# Editing a minibinder against a bacterial EVE domain protein

The target is a bacterial EVE domain-containing protein, possibly one domain of a larger chain.

Target sequence: MAARKKASGRRRTVGKRTAKKATRKPARTGGAWDAVFAPRAPGERRYWLVKSEPEVFSFDDLLHIHNKTTHWDGVRNFAARNFMRDGMKLGDRVFFYHSMSEQPSIVGICEVVREGYPDSSALDPASPVYDSKATKESPMWFMVDLRAVAQFTRPVTLAEIKARKELRNMALLRIGRLSVSPVMAEEWQVITQMANTK

Starting binder, 81 residues: MTYRWVRRGDVIVALDLDEGEIFLWNRAGDGRMLRFPYRREGASLADALERLLRRLRRSRSPYARAARESRDELLELARAA

In silico complex, binder last:
């Protein structure tokens, strides 16, 4: 039921999501990414990607934080929020992508260690990132906790990803503005093989 | 909670004076927050901000542009705290 899923992240926001979710995208309409919300087979792990600008917060910085764990807050895009709130589960694996650098690249892997929970950064009226529509009873925005689990010896660059036909439909390539996106299992396998060559 | 910040378009560069943290936030795209992991024992917020500004010197990102354009204002806010 397409209309239902488009309204799920929007509290009475008129029509905005319906036109943007299935429509702002290339030829892939919702179908491939909607599968990440489907029930899982027992033991099934799913895969994701998160973006960070390394000059502010790098994978190396994450490796030096207590327990190598950080909360992923401040996200204000409904699709990205839905991936964290409804998609990600404990034990899922997440590519850490360095964006906006000379060589944008996937540099490591994180694990989801806390499933979606209310993003407290939206709830403090004194905060510059406060959202007056978010309340404790209806938090609107969500975050997850991610722990670094593996650093690639050789980063997999965006240029290398673009050169692989198997990756042409990857959300990273199709929706440049999303900082939280799904990765299909086949895409995950290709990229991890690329990281392990040489 | 006590915050000081600057805004340049969709980007906020903020000092959380209670937690002693620096974060950057960009509403364009998906509003993702970047927290600069600056606290080493003995470092001031102003020292951390100087380190962040050095790391951002060559970055072309909206975050870096906002921070560089606001350098003097940010340093003044950090030192006044």
């Amino acid at each position: 039921m397409a209309a239902r899923k488009k309204a799920s992240g929007r509290r009475r926001t008129v029509g905005k999501r319906t036109a943007k979710k299935a429509t702002r995208k290339p030829a892939r309409t919702g179908g491939a990414w909607d599968a990440v919300f489907a029930p899982r087979a027992p033991g099934e792990r799913r895969y994701w990607l998160v973006k960070s600008e390394p000059e502010v917060f790098s994978f190396d910085d994450l490796l030096h934080i207590h327990n190598k764990t950080t909360h992923w807050d401040g996200v204000r895009n409904f699709a990205a929020r839905n991936f964290m709130r409804d998609g990600m589960k404990l034990g899922d694996r997440v590519f850490f992508y360095h964006s906006m650098s000379e060589q944008p690249s996937i540099v490591g892997i994180c694990e989801v260690v806390r499933e979606g929970y209310p993003d407290s950064s939206a709830l403090d009226p004194a905060s510059p990132v406060y959202d007056s529509k978010a309340t404790k009873e209806s938090p609107m925005w969500f975050m997850v906790d991610l722990r670094a689990v593996a650093q690639f010896t050789r980063p997999v660059t965006l240029a290398e990803i673009k050169a692989r036909k198997e990756l042409r439909n990857m959300a990273l390539l199709r929706i440049g503005r999303l900082s939280v996106s799904p990765v299909m299992a086949e895409e995950w396998q290709v990229i991890t093989q690329m990281a392990n060559t040489k | 909670m006590t915050y000081r910040w600057v805004r340049r378009g969709d980007v906020i560069v903020a000092l959380d004076l209670d937690e002693g943290e620096i974060f950057l936030w960009n509403r364009a795209g998906d509003g993702r927050m970047l927290r600069f992991p600056y606290r080493r024992e003995g470092a001031s917020l102003a020292d951390a901000l100087e380190r962040l500004l050095r790391r951002l010197r060559r970055s072309r990102s909206p975050y870096a542009r906002a921070a560089r354009e606001s350098r003097d204002e940010l340093l003044e806010l950090a030192r006044a705290a």

The site consists mostly of target loops: Val56 beside the acidic Glu53 and Glu55, a stretch from Trp72 to Asn77, a nonpolar patch at Pro128 and Val129, and Arg177 to Ser179. All structures and changes in binding here are computed, not measured. Each candidate is made from, and compared with, the best design so far, called the template.

## Methionine 33 to isoleucine, phenylalanine 36 to tryptophan, leucine 52 to glutamine, proline 62 to aspartate

Is this candidate expected to keep, gain or lose binding? It is predicted to lose binding, so the template stays.

Binder Ile33 keeps methionine's contacts with target Asp73, Gly74 and Val129. The other three positions only graze the target to begin with, so the contacts do not reveal which edit is costly.

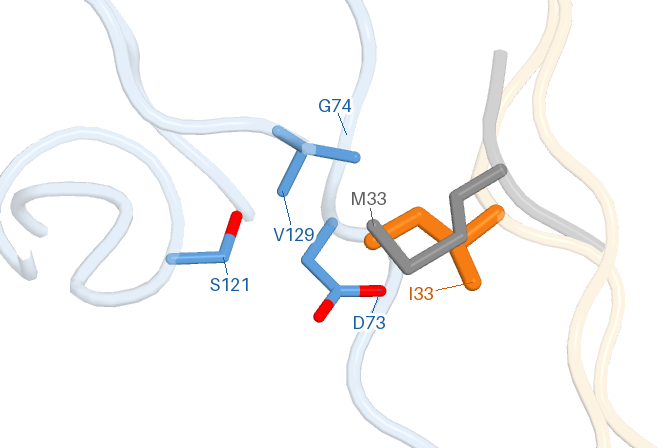
Methionine 33 to isoleucine, with the old side chain gray, the new one orange, and target Asp73, Gly74 and Val129 blue. Throughout, dashed lines are the polar contacts of just the one model drawn; a bond that most other predictions lack is treated as absent in the text.

## Serine 61 to glutamate

Is this edit tolerated without loss of affinity? No, predicted affinity falls sharply, and the edit is dropped.

Binder Ser61 hydrogen-bonds to target Glu53. Glutamate loses that bond while still resting against target Met100, and binder Trp25 loses its hold on target Gly74 and Arg76. A longer, negative side chain probably fits poorly beside this acidic loop.

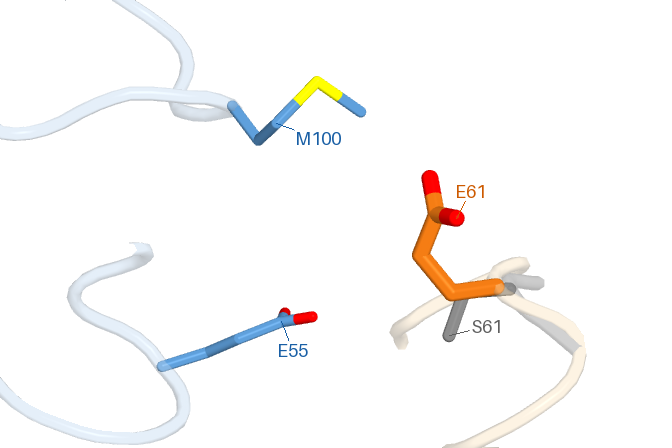
Serine 61 to glutamate near target Glu55 and Met100, with the old binder laid onto the new pose.

## Glutamate 19 to alanine, alanine 48 to asparagine

Do these edits make a weaker binder? It is predicted to be stronger, in fact, and becomes the template.

Neither position has a lasting target contact before or after. Binder Asp30 gains a hydrogen bond to target Asn77 while some packing is lost elsewhere, so any benefit seems indirect.

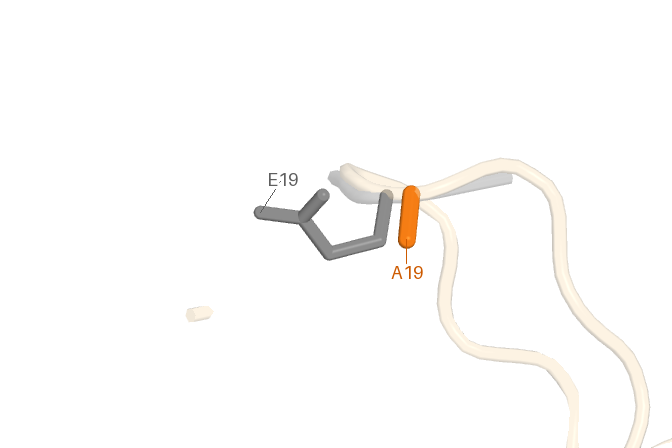
Glutamate 19 to alanine, with no target residue close enough to draw.

## Isoleucine 12 to alanine

Should binding hold, rise or fall with this edit? It is expected to fall, so isoleucine stays.

On the binder's second strand, Ile12 lies against target Pro128. Alanine still reaches the proline, but its lone methyl group presumably covers less of the nonpolar ring. Binder Asp30 also loses bonds to target Asn77 and Arg177.

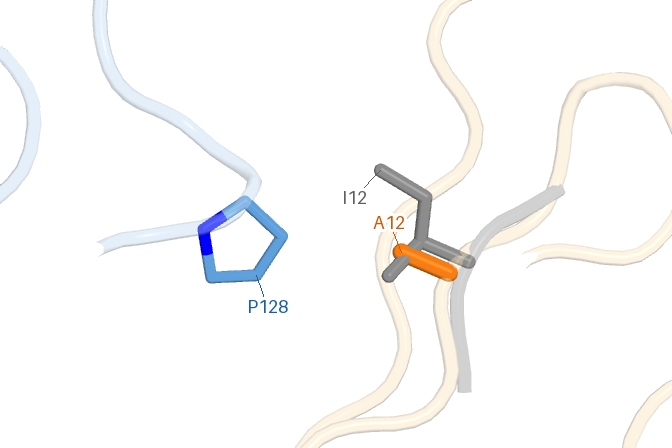
Isoleucine 12 to alanine beside target Pro128.

## Arginine 32 to valine, arginine 35 to isoleucine

Can the binder take both edits without losing affinity? No, modelled affinity drops, and neither is kept.

Binder Arg32, in a loop, and Arg35, on the fourth strand, both form salt bridges with target Asp73. Arg32 also bonds to the target's His71 backbone and leans on its Trp72. The nonpolar replacements merely brush the surface, so lost charge pairing is a likely cause.

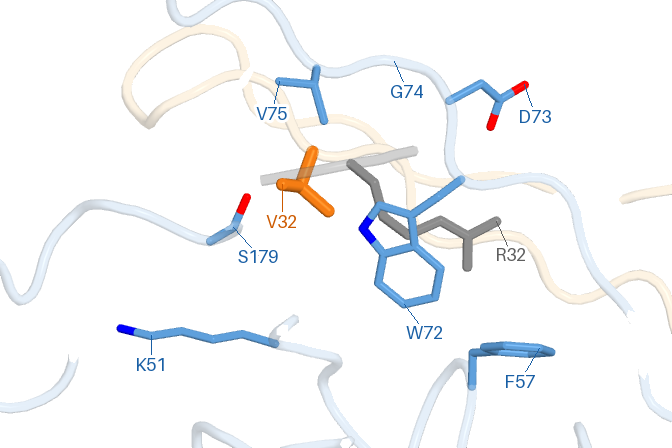
Arginine 32 to valine near target Trp72, Asp73 and Gly74.

## Aspartate 30 to valine, phenylalanine 36 to isoleucine

Does this pair weaken the binder? Yes, it is predicted to be much weaker, and the template stands.

In the binder's loop, Asp30 hydrogen-bonds to target Asn77 and pairs with the charge of target Arg177. Valine can do neither, though its backbone still bonds to target Ser179. Binder Ile36 meets target Val56 as phenylalanine does. The contacts point toward position 30, but the edits are not tested separately.

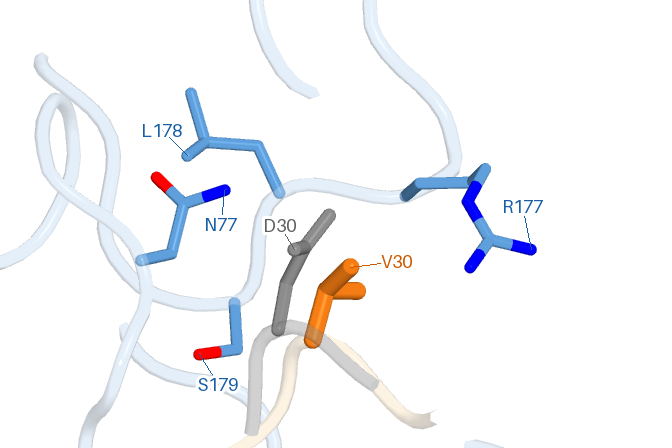
Aspartate 30 to valine among target Asn77, Arg177 and Ser179.

## Isoleucine 12 to valine, isoleucine 22 to valine, methionine 33 to alanine, tyrosine 63 to glutamine

Is binding likely to be kept, gained or lost here? A large loss is predicted, and all four edits are discarded.

Binder Ala33 gives up methionine's packing against target Gly74 and Val129, along with the backbone bond to Asp73. Binder Gln63 loses tyrosine's contact with target Glu53. Either could matter more than the valines, since binder Val12 still meets target Pro128 and position 22 is off the interface.

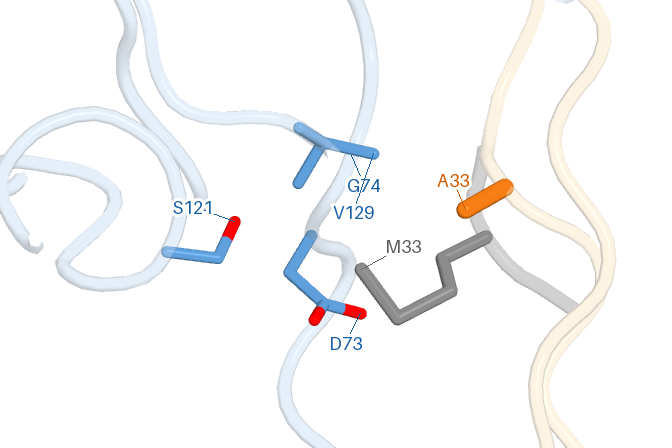
Methionine 33 to alanine near target Asp73, Gly74 and Val129.

## Leucine 24 to lysine, leucine 56 to tyrosine

Are these edits tolerated? No, computed affinity drops steeply, so both leucines remain.

Binder Lys24, on the third strand, still touches target Val56 and adds a salt bridge to Glu53. Binder Tyr56, on the first helix, extends leucine's contact with target Glu55 to Val56. However, binder Asp30 lets go of target Asn77 and Arg177. Added charge and bulk around a nonpolar valine may cost more than the new contacts repay.

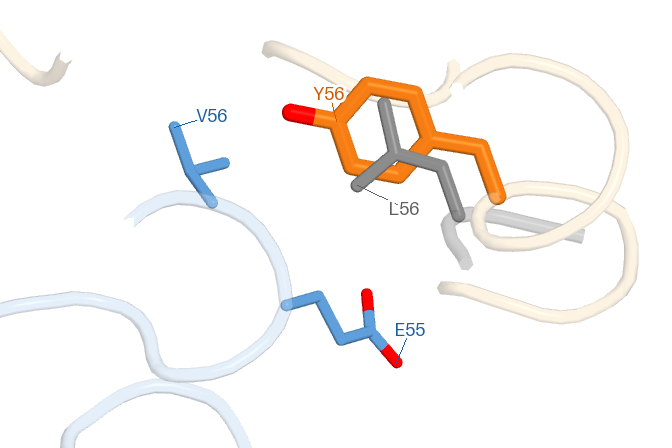
Leucine 56 to tyrosine beside target Glu55 and Val56.

## Methionine 33 to isoleucine

Does this edit alone make the binder weaker? No, predicted binding is stronger, and this is the new template.

Binder Ile33 keeps the backbone bond to target Asp73 and the packing against Gly74 and Val129, and now also rests on Asp73. Binder Arg32 gains a bond to target Thr70. The branched, less flexible side chain may steady this loop. The first candidate's loss therefore probably involves its other edits.

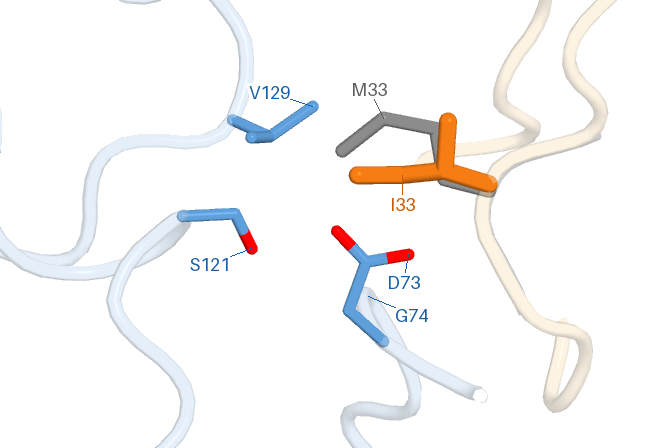
Methionine 33 to isoleucine beside target Asp73, Gly74 and Val129.

## Leucine 24 to alanine, phenylalanine 36 to isoleucine

Would you expect this candidate to keep, gain or lose binding? The prediction is a loss, and it is set aside.

Both original binder residues lie against target Val56. Ile36 still does, but Ala24 no longer reaches it, which plausibly leaves the valine less well covered.

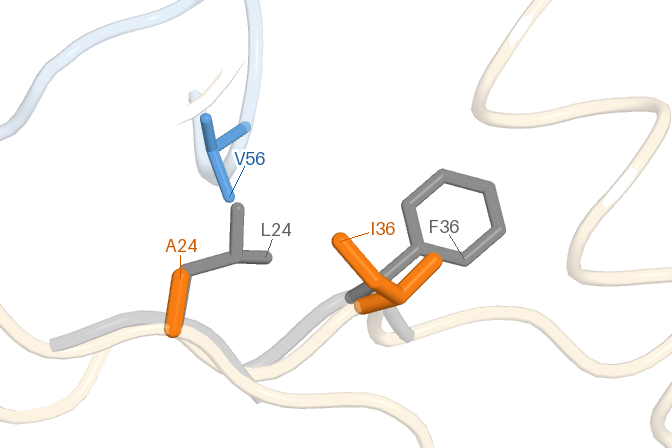
Phenylalanine 36 to isoleucine and leucine 24 to alanine, with target Val56.

## Threonine 2 to arginine, aspartate 18 to serine, glycine 20 to lysine, tyrosine 63 to glutamate

Is this set tolerated without loss of affinity? Yes, and predicted affinity even improves, so all four edits enter the template.

Binder positions 2, 18 and 20 make no stable target contact. On the second helix, Glu63 replaces tyrosine's packing against target Glu53 with a like charge, which is normally unfavorable. Elsewhere, binder Ala28 gains a backbone bond to target Arg177, and binder Ser61 regains its bond to Glu53. The edited residues' own contacts do not explain the gain.

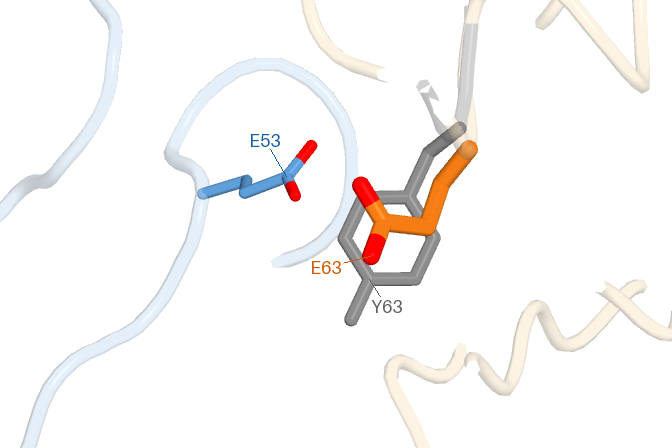
Tyrosine 63 to glutamate near target Glu53, with the old binder laid onto the new pose.

## Isoleucine 33 to arginine, leucine 56 to alanine

Is the binder weaker with these edits? Not weaker, just about equivalent in predicted binding, and the template is unchanged.

Binder Arg33 keeps the backbone bond to target Asp73 and trades packing against Gly74 and Val129 for a salt bridge to Asp73, which binder Arg32 loses. Binder Ala56 retains little of leucine's contact with target Glu55. Gains and losses may roughly cancel.

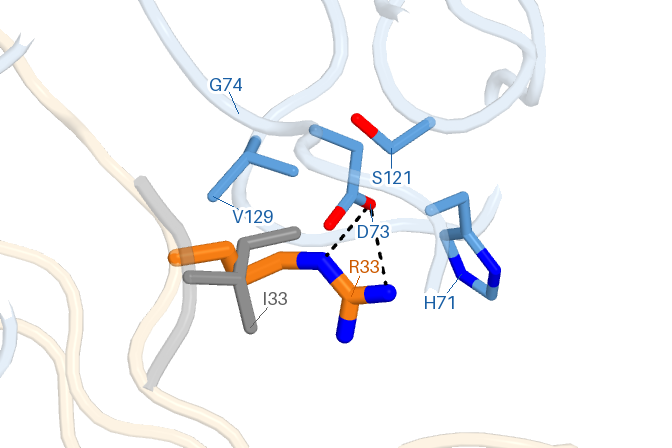
Isoleucine 33 to arginine near target His71, Asp73, Gly74 and Val129.

## Glycine 29 to serine, arginine 32 to aspartate

Does binding hold, improve or decline? It is predicted to decline, and neither edit is carried forward.

Binder Asp32 abandons arginine's contacts with target Thr70 through Asp73 and meets Val75 and Ser179 instead, while Ser29 has no lasting partner. The whole binder shifts, and its Ile12 and Phe23 leave target Pro128. Repulsion from Asp73 could drive the move.

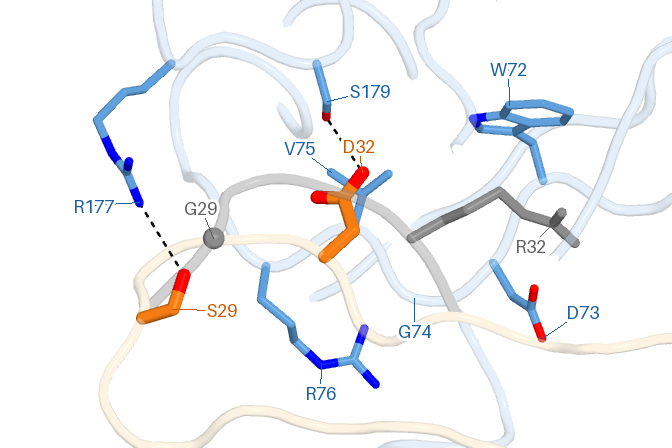
Arginine 32 to aspartate and glycine 29 to serine, near target Asp73, Val75, Arg177 and Ser179.

## Phenylalanine 36 to aspartate, leucine 52 to tryptophan

Is affinity preserved through this pair of edits? No, modelled affinity is lost, and the template stays.

Binder Phe36 and Leu52 both sit against target Val56, and neither replacement holds a target contact. Binder Leu24 comes away from the valine too. An acid and a bulky ring together appear to break up this nonpolar cluster.

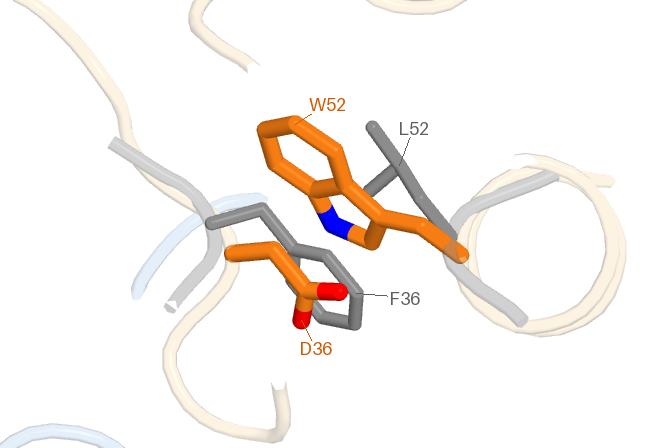
Leucine 52 to tryptophan and phenylalanine 36 to aspartate, with the old binder laid onto the new pose and no target residue near enough to draw.

## Glycine 29 to alanine, aspartate 30 to glutamine, phenylalanine 36 to isoleucine, arginine 39 to glutamate

Do these four make a weaker binder? Yes, weaker by prediction, so none is kept.

Binder Glu39 loses arginine's salt bridges to target Asp60 and Asp61, as expected of a charge reversal. Binder Gln30 keeps the bond to target Asn77 but leaves Arg177 and Ser179. Binder Ile36 only grazes target Val56, and position 29 changes little. Several losses may contribute.

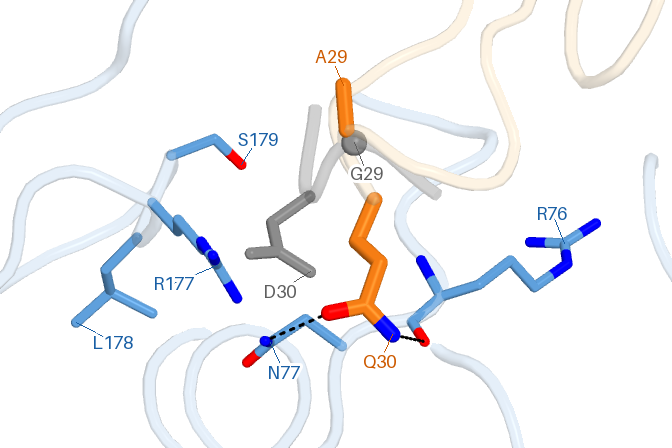
Aspartate 30 to glutamine and glycine 29 to alanine, near target Asn77, Arg177 and Ser179.

## Arginine 7 to glutamine, aspartate 30 to tyrosine, phenylalanine 36 to glutamine, proline 37 to arginine

Is this candidate likely to keep, gain or lose binding? It is expected to lose binding and is dropped.

Binder Arg37 gains a hydrogen bond to target Thr70 and a salt bridge to Asp73. Against that, binder Tyr30 loses the bonds to target Asn77 and Ser179, Gln36 scarcely reaches target Val56, and Trp25 releases target Gly74 and Arg76. Position 7 stays off the interface. The new bonds apparently cannot make up the difference.

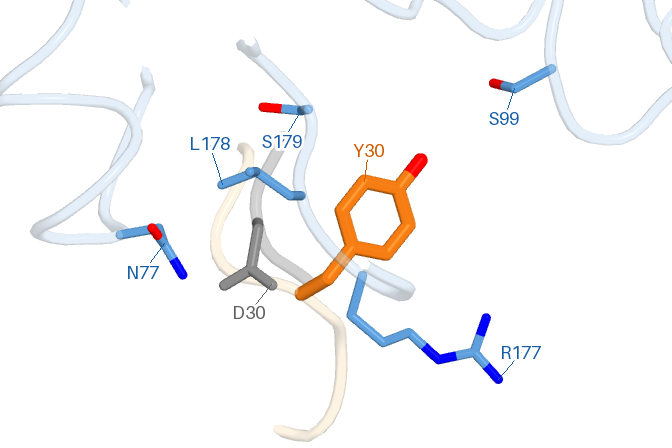
Aspartate 30 to tyrosine among target Asn77, Arg177 and Ser179.

## Phenylalanine 36 to tyrosine, glutamate 63 to glutamine

Are these edits tolerated without loss of affinity? No, predicted affinity falls, and the template is retained.

Binder Gln63 replaces the like-charge encounter with target Glu53 by a hydrogen bond, which looks helpful. Yet binder Tyr36 slips away from target Val56, and binder Ala28 loses its bond to target Arg177. The added hydroxyl may suit the nonpolar cluster poorly, though neither edit is isolated.

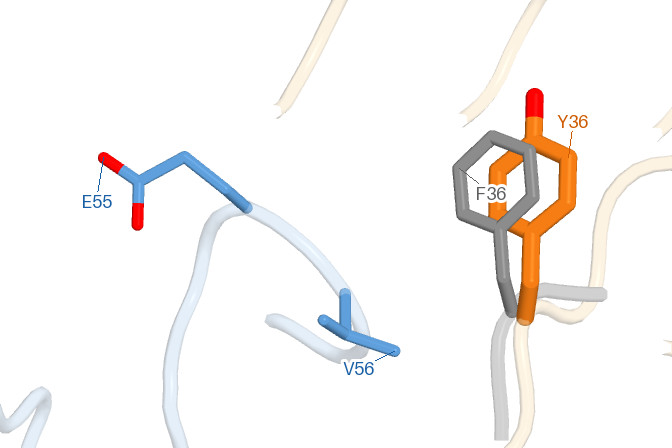
Phenylalanine 36 to tyrosine beside target Glu55 and Val56.

## The final design and what the target favors

The best design is the template carrying threonine 2 to arginine, aspartate 18 to serine, glutamate 19 to alanine, glycine 20 to lysine, methionine 33 to isoleucine, alanine 48 to asparagine and tyrosine 63 to glutamate. It is predicted to bind far better than the start, with a confidently modelled interface.

Final sequence: MRYRWVRRGDVIVALDLSAKEIFLWNRAGDGRILRFPYRREGASLADNLERLLRRLRRSRSPEARAARESRDELLELARAA

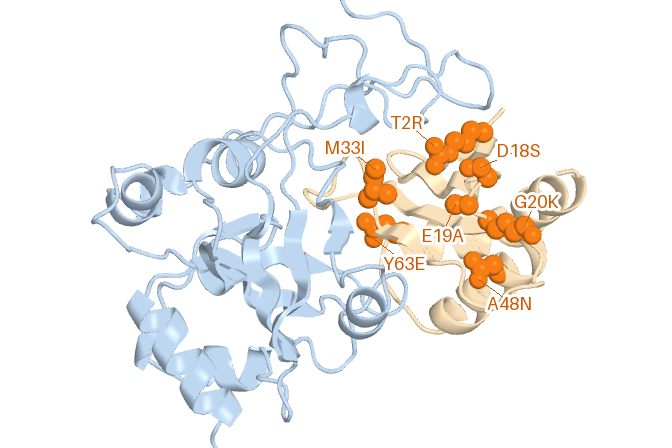
The final complex, with the target pale blue, the binder pale orange and side chains that differ from the start as orange spheres.

The predictions favor nonpolar cover at two spots: binder Tyr3, Trp5, Ile12 and Phe23 around target Pro128, and binder Leu24, Leu34, Phe36 and Leu52 around target Val56. Every candidate that replaces Phe36 fares worse, though always with other edits present.

In the binder's central loop, they favor aspartate at 30 for target Asn77 and Arg177, and isoleucine at 33 against target Asp73, Gly74 and Val129. They also favor binder arginines facing the target's acids, at 32 and 35 for Asp73 and at 39 for Asp60 and Asp61, and a small hydrogen-bonding serine at 61 for Glu53.

Single edits support the choices at binder positions 12, 33 and 61, while the rest is inferred from contacts and grouped edits. On that evidence, the predictions favor designs that avoid shrinking or charging the nonpolar clusters, placing acids at 32, 39 or 61, or giving up established contacts for a new salt bridge.